A lysine on one helix of the target, an Hpt domain-containing protein from Bacillota, met aromatic, aliphatic and acidic side chains of the starting design, a 94-residue minibinder.

Target sequence: MDKMVLVDAGIDYDGGLKRCLNDTSLYERVLCKFPGDKSYSKIVEALESADAKAAFEAAHTLKGVSANLGLTDLYDSVFPLVEELRNASDTGGAAPLMPSVTSNYERVIKALEAAQ

Starting binder sequence: SEAKKVLDEIYDKFKEHIDPNNFVATAMFFVLEESLSELLRKIGEGEKAREEARRIVDLIRKLFIMLRNEKILSPEIVEELLEKVDRLERLVNS

Binder helix 2 lay against this lysine, Lys33, and reached target Arg29, Val65 and Asn68, while helix 3 covered target Cys20, Leu21, Asp23 and Leu26. Each round altered the current lead, the best design up to that point. All structures, and all effects on binding, were computed rather than measured.

## Round 1: Glu70

With binder Glu70 changed to Arg, the predicted interface was far worse than that of the starting design. On helix 3, Glu70 had only grazed target Arg19 and Asn68. Arginine hydrogen-bonded to Asn68 and the Arg19 backbone, while target Leu26 lost binder Met28 and gained Met66. A positive charge near Arg19 may have offset the new bonds.

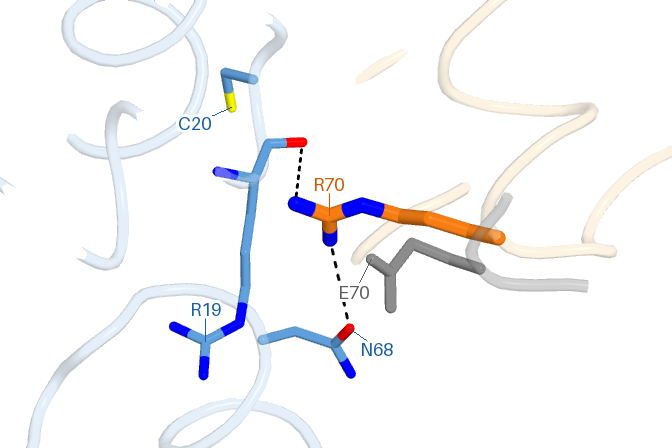
Glu70 to Arg near target Arg19, Cys20 and Asn68, with the old side chain gray, the new one orange and target residues blue. Throughout, dashed lines are the polar contacts of just the one model drawn; some don't hold up in repeat predictions, and the text doesn't count them.

## Round 2: Glu38

With Glu38 to Asp in place, predicted binding fell. This helix 2 glutamate had formed a salt bridge with target Arg29, whereas aspartate, one carbon shorter, held no lasting contact, probably for lack of reach. Binder Val31 also parted from target Lys33, and binder Leu59 from Arg29.

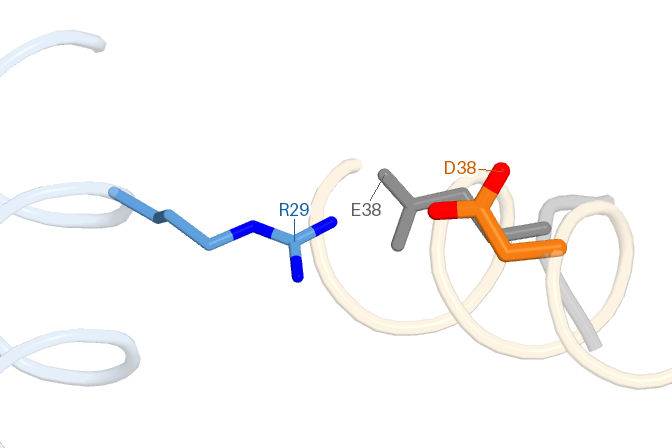
Glu38 to Asp beside target Arg29.

## Round 3: Lys62

Carrying Lys62 to Val, the modelled complex appeared far less stable than the current lead's. From helix 3, the lysine had rested on target Leu21 and formed a salt bridge with Asp23. The variant could not be placed reliably, perhaps because a short, branched side chain could not span that surface.

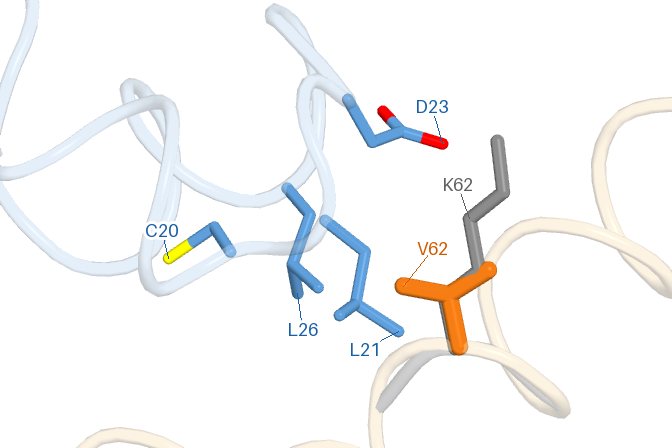
Lys62 to Val, overlaid on the earlier pose, with target Cys20, Leu21, Asp23 and Leu26.

## Round 4: Phe23, Met28 and Glu38

For the variant combining Phe23 to Arg, Met28 to His and Glu38 to Asp, predicted affinity went down sharply. Binder Phe23 had sat against target Lys33, Phe34, Asp37 and Val65, and binder Met28 against Leu26 and Val30. No dependable binding mode emerged. Making these helix 2 positions polar plausibly added to the cost already seen for Asp38.

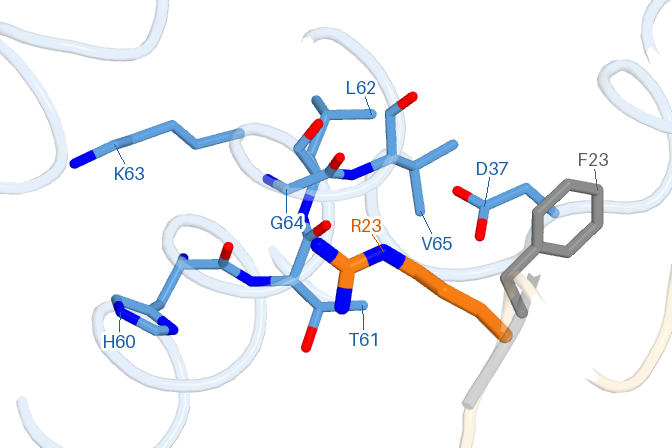
Phe23 to Arg, overlaid on the earlier pose, with target Asp37 and His60 through Val65.

## Round 5: Lys62

Changing Lys62 to His gave a predicted interface far poorer than the current lead's. The binder's position became uncertain, so no new contacts explained the loss. A rigid, mostly neutral ring may have substituted poorly for the flexible lysine along target Leu21 and Asp23.

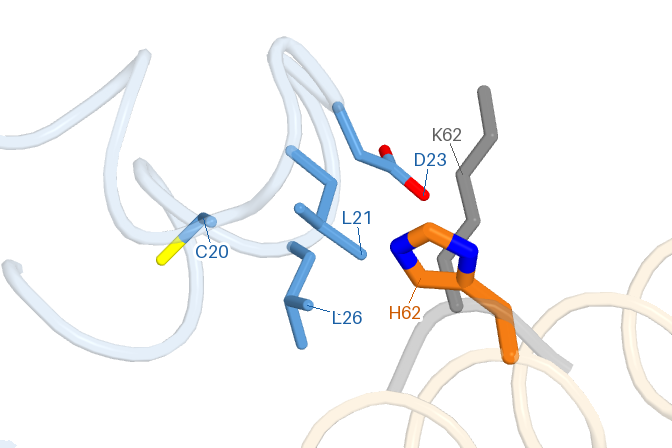
Lys62 to His near target Cys20, Leu21, Asp23 and Leu26.

## Round 6: Glu70

With Glu70 changed to Ile, computed binding weakened. Isoleucine still brushed target Asn68 but no longer Arg19, although binder Phe23 gained contact with target Gly36, and binder Val24 with Val65. A nonpolar side chain may have been ill suited to these polar neighbors of position 70.

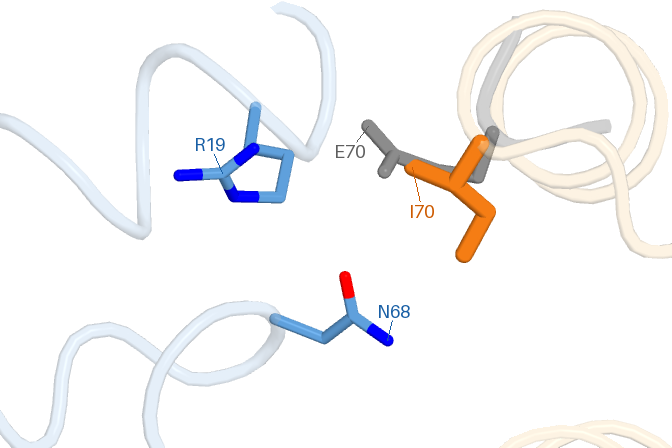
Glu70 to Ile beside target Arg19 and Asn68.

## Round 7: Phe30, Lys62 and Met66

With Phe30 to Leu, Lys62 to Ser and Met66 to Glu, the complex was predicted to be much less stable. The original side chains had rested on target Lys33, on Leu21 and Asp23, and on Cys20, respectively. The variant had no trustworthy placement. Shortening residue 62 or putting a charge against Cys20 could have contributed, but the effects were not separable.

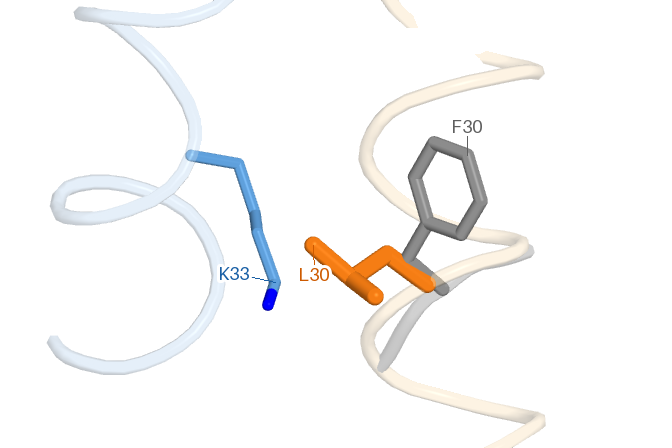
Phe30 to Leu, overlaid on the earlier pose, with target Lys33.

## Round 8: Ser35, Leu59 and Leu63

For Ser35 to Thr, Leu59 to Met and Leu63 to Val together, predicted affinity stayed about the same. Thr35 hydrogen-bonded to target Arg29, which serine had only skimmed. Met59 kept target Leu26 but traded Ser25 and Arg29 for Leu21 and Asp23, while Val63 lost Leu26. The binder shifted, gaining some nonpolar contacts and losing others, along with its Glu34 salt bridge to target Lys33. These effects apparently cancelled, and the changes were not kept.

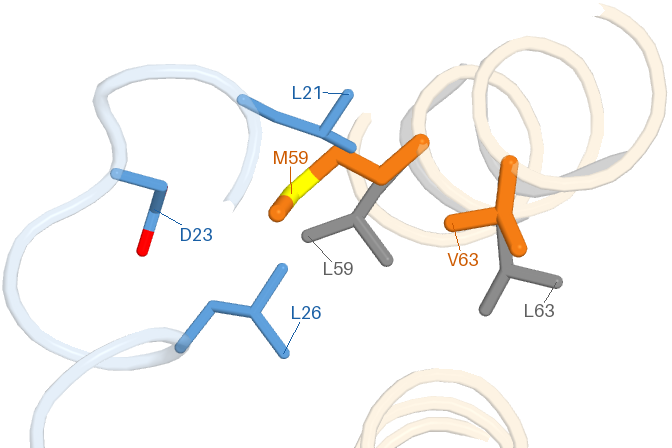
Leu59 to Met and Leu63 to Val, with the old binder overlaid on the new pose, near target Leu21, Asp23 and Leu26.

## Round 9: Val24

The modelled interface for Val24 to Ser was worse than that of the current lead. On helix 2, serine replaced valine's packing against target Asn68 with a hydrogen bond, and binder Met28 came away from target Leu26 and Val30. The polar bond apparently did not repay the lost packing.

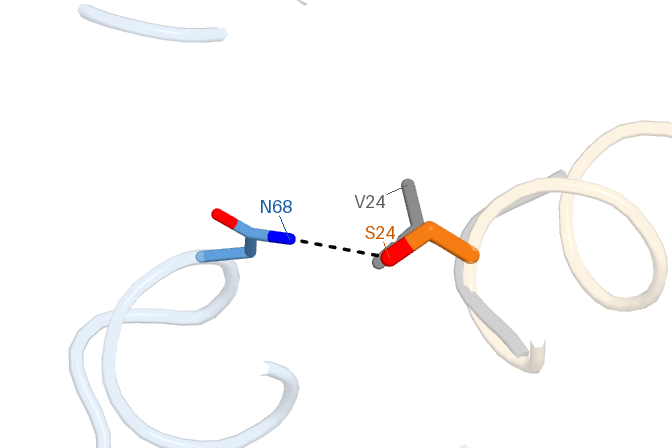
Val24 to Ser beside target Asn68.

## Round 10: Glu70

With Glu70 to Lys in place, predicted binding fell steeply. Lysine hydrogen-bonded to target Asn68, which glutamate had scarcely reached. Binder Met66 gained target Leu26, but binder Met28 lost both Leu26 and Val30. As in round 1, a positive residue here coincided with disturbed Met28 packing, a possible source of the penalty.

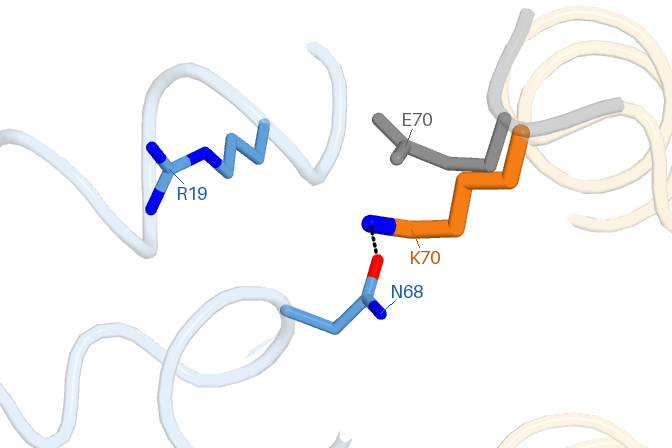
Glu70 to Lys beside target Arg19 and Asn68.

## Round 11: Met66

Carrying Met66 to Phe, the modelled complex appeared far more stable than that of the starting design, which it replaced as the current lead. On helix 3, methionine had contacted target Cys20; phenylalanine covered Arg19 as well, probably because its broad ring fitted that surface better. Binder Phe23 gained target Gly36, Val24 reached target Val65, and Glu70 hydrogen-bonded to target Asn68. The gain came even though binder Lys62 lost its salt bridge to Asp23 and binder Val31 left Val30 and Lys33.

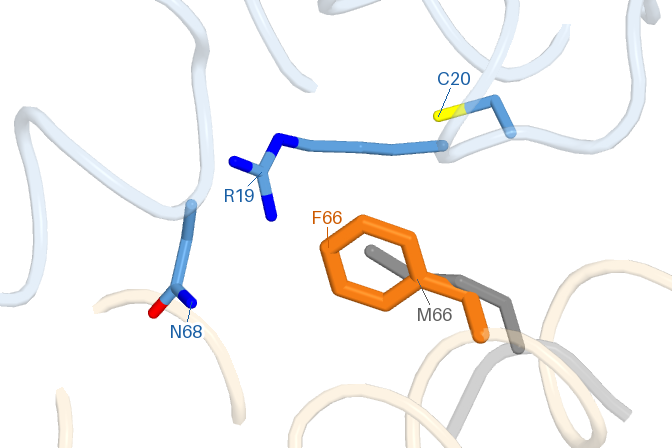
Met66 to Phe near target Arg19, Cys20 and Asn68.

## Round 12: Phe23

Predicted affinity for the Phe23 to Arg variant dropped greatly. The ring had nestled among target Lys33, Phe34, Gly36, Asp37 and Val65, and without it no reliable arrangement was found. Despite the acidic Asp37, this patch seemed to need a hydrophobic occupant.

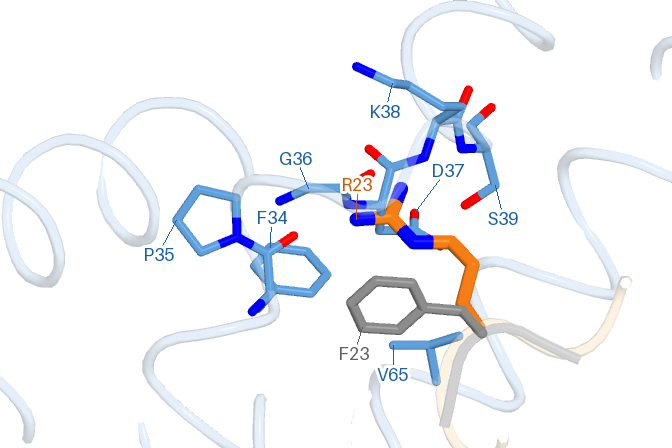
Phe23 to Arg, overlaid on the earlier pose, with target Phe34 through Ser39 and Val65.

## Round 13: Val31

For Val31 to Tyr, the computed interface was far worse than the current lead's. This helix 2 valine had lain against target Arg29. The variant could not be positioned with confidence, possibly because tyrosine was too bulky for the space.

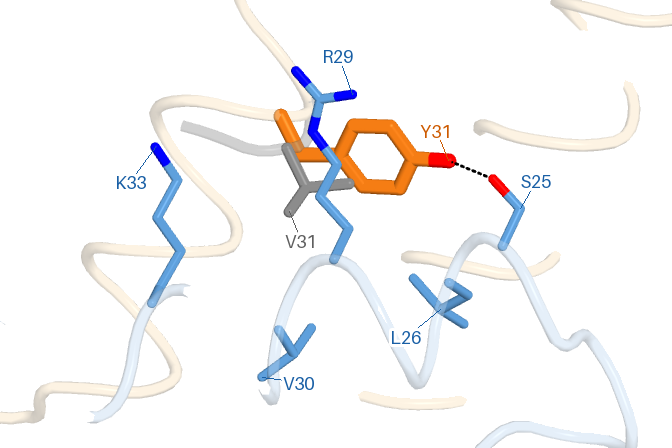
Val31 to Tyr near target Ser25, Leu26, Arg29, Val30 and Lys33.

## Round 14: Val24, Phe30 and Glu70

With Val24 to Ile, Phe30 to Glu and Glu70 to Arg in place, predicted binding rose, and all three passed into the current lead. Ile24 added target Leu69 to valine's contacts with Val65 and Asn68. Glu30 lay against target Lys33 and formed a salt bridge, where Phe30 had by then made only glancing contact. Arg70 kept the hydrogen bond to target Asn68 and leaned on Arg19, but put a like charge where Glu70 had formed a salt bridge in the Phe66 design.

Binder Val31 also regained Lys33, and binder Lys62 hydrogen-bonded to the backbone of target Leu21. No single change could be credited, and Arg70 had been harmful alone in the starting design.

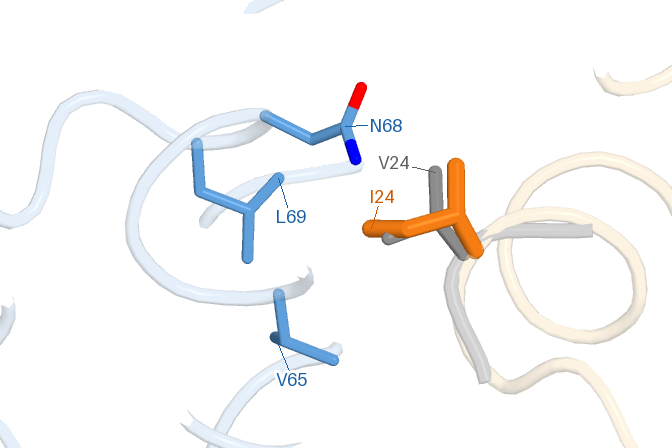
Val24 to Ile near target Val65, Asn68 and Leu69.

## Round 15: Leu59

Carrying Leu59 to Met, the modelled complex appeared about as stable as the current lead, which was retained. On helix 3, methionine kept leucine's contacts with target Ser25, Leu26 and Arg29 and added Asp23. Binder Lys62 lost its hydrogen bond to the Leu21 backbone, perhaps offsetting that gain.

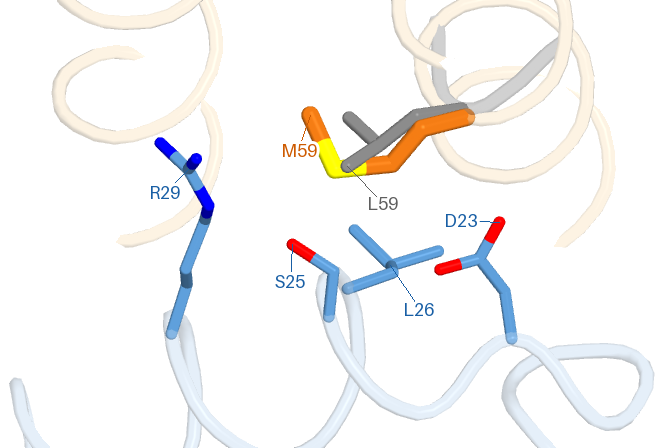
Leu59 to Met near target Asp23, Ser25, Leu26 and Arg29.

## Round 16: Leu59, Lys62 and Phe66

For Leu59 to Met, Lys62 to His and Phe66 to Met combined, predicted affinity went down. Met59 again added target Asp23, His62 hydrogen-bonded to Asp23 instead of the Leu21 backbone, and Met66 kept target Cys20 but lost Arg19. The Gly36 and Val65 contacts gained in round 11 also disappeared. Since Met59 alone had been neutral, the other two changes were the likelier causes.

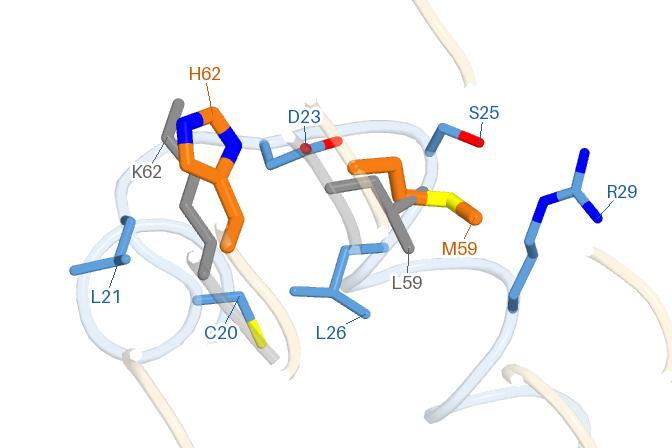
Leu59 to Met and Lys62 to His near target Leu21, Asp23, Leu26 and Arg29.

## Round 17: Ile24

Returning Ile24 to Val gave a predicted interface about equal to the current lead's, and isoleucine stayed. Valine held target Val65 and Asn68 but not Leu69, suggesting that the extra contact had contributed little in round 14.

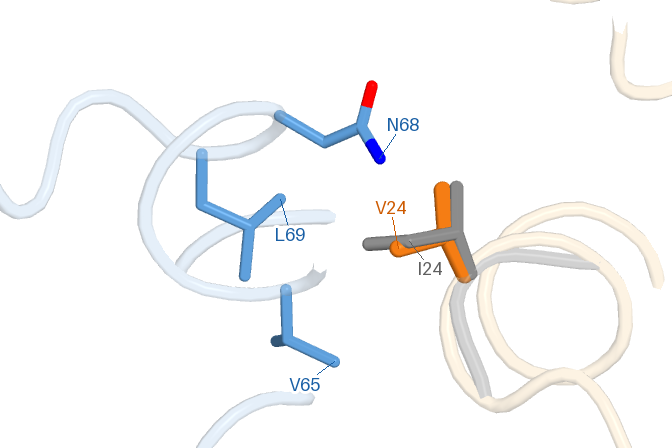
Ile24 to Val near target Val65, Asn68 and Leu69.

## Round 18: Ser35

With Ser35 changed to Gln, computed binding stayed roughly level, and the change was not adopted. The longer helix 2 side chain settled against target Arg29, which serine had hardly reached, and binder Phe66 gained target Asn68. However, Arg29 lost its salt bridge to binder Glu38 and its contact with Leu59, and binder Glu30 no longer packed against Lys33. Glutamine seemed to compete with Arg29's existing partners.

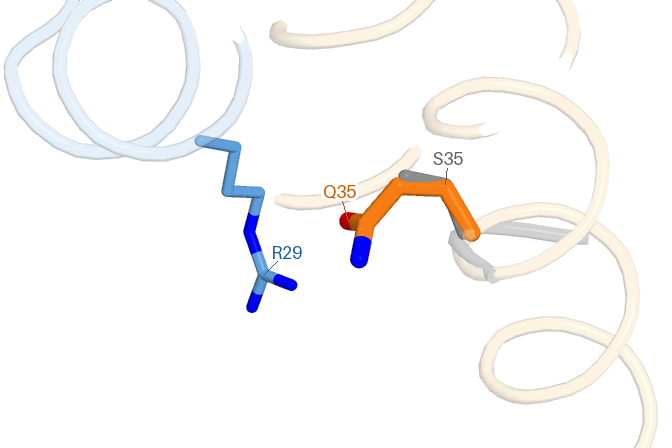
Ser35 to Gln beside target Arg29.

## The final design and the target's preferences

The best design came from round 14 and carried Val24 to Ile, Phe30 to Glu, Met66 to Phe and Glu70 to Arg. It was predicted to bind far better than the start, with a confidently modelled interface.

Final binder sequence: SEAKKVLDEIYDKFKEHIDPNNFIATAMFEVLEESLSELLRKIGEGEKAREEARRIVDLIRKLFIFLRNRKILSPEIVEELLEKVDRLERLVNS

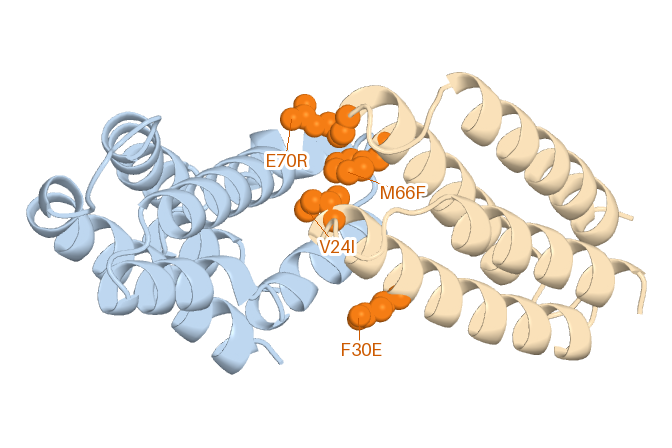
The final complex, with the target pale blue, the binder pale orange and side chains that differ from the start as orange spheres.

The predictions favored two aromatic anchors on the binder: Phe23 against target Phe34 and Val65, and Phe66 over target Arg19 and Cys20, the only single change that improved a design. They also favored a long, flexible lysine at binder position 62 along target Leu21 and Asp23, although its salt bridge was dispensable. Position 24 accepted valine or isoleucine and position 59 leucine or methionine, while Met28 supplied nonpolar contact with target Leu26 and Val30.

Glutamates at binder positions 30 and 34 paired with target Lys33, though neither was tested alone, and at position 38 glutamate served target Arg29 better than aspartate. Position 70 remained unresolved: arginine, lysine and isoleucine each did worse than glutamate in the starting design, and arginine survived only alongside other changes.

The predictions argued against arginine at binder position 23, serine at 24, a bulky ring at 31, shorter side chains at 38 or 62, and hydrogen bonds gained at the expense of nonpolar packing.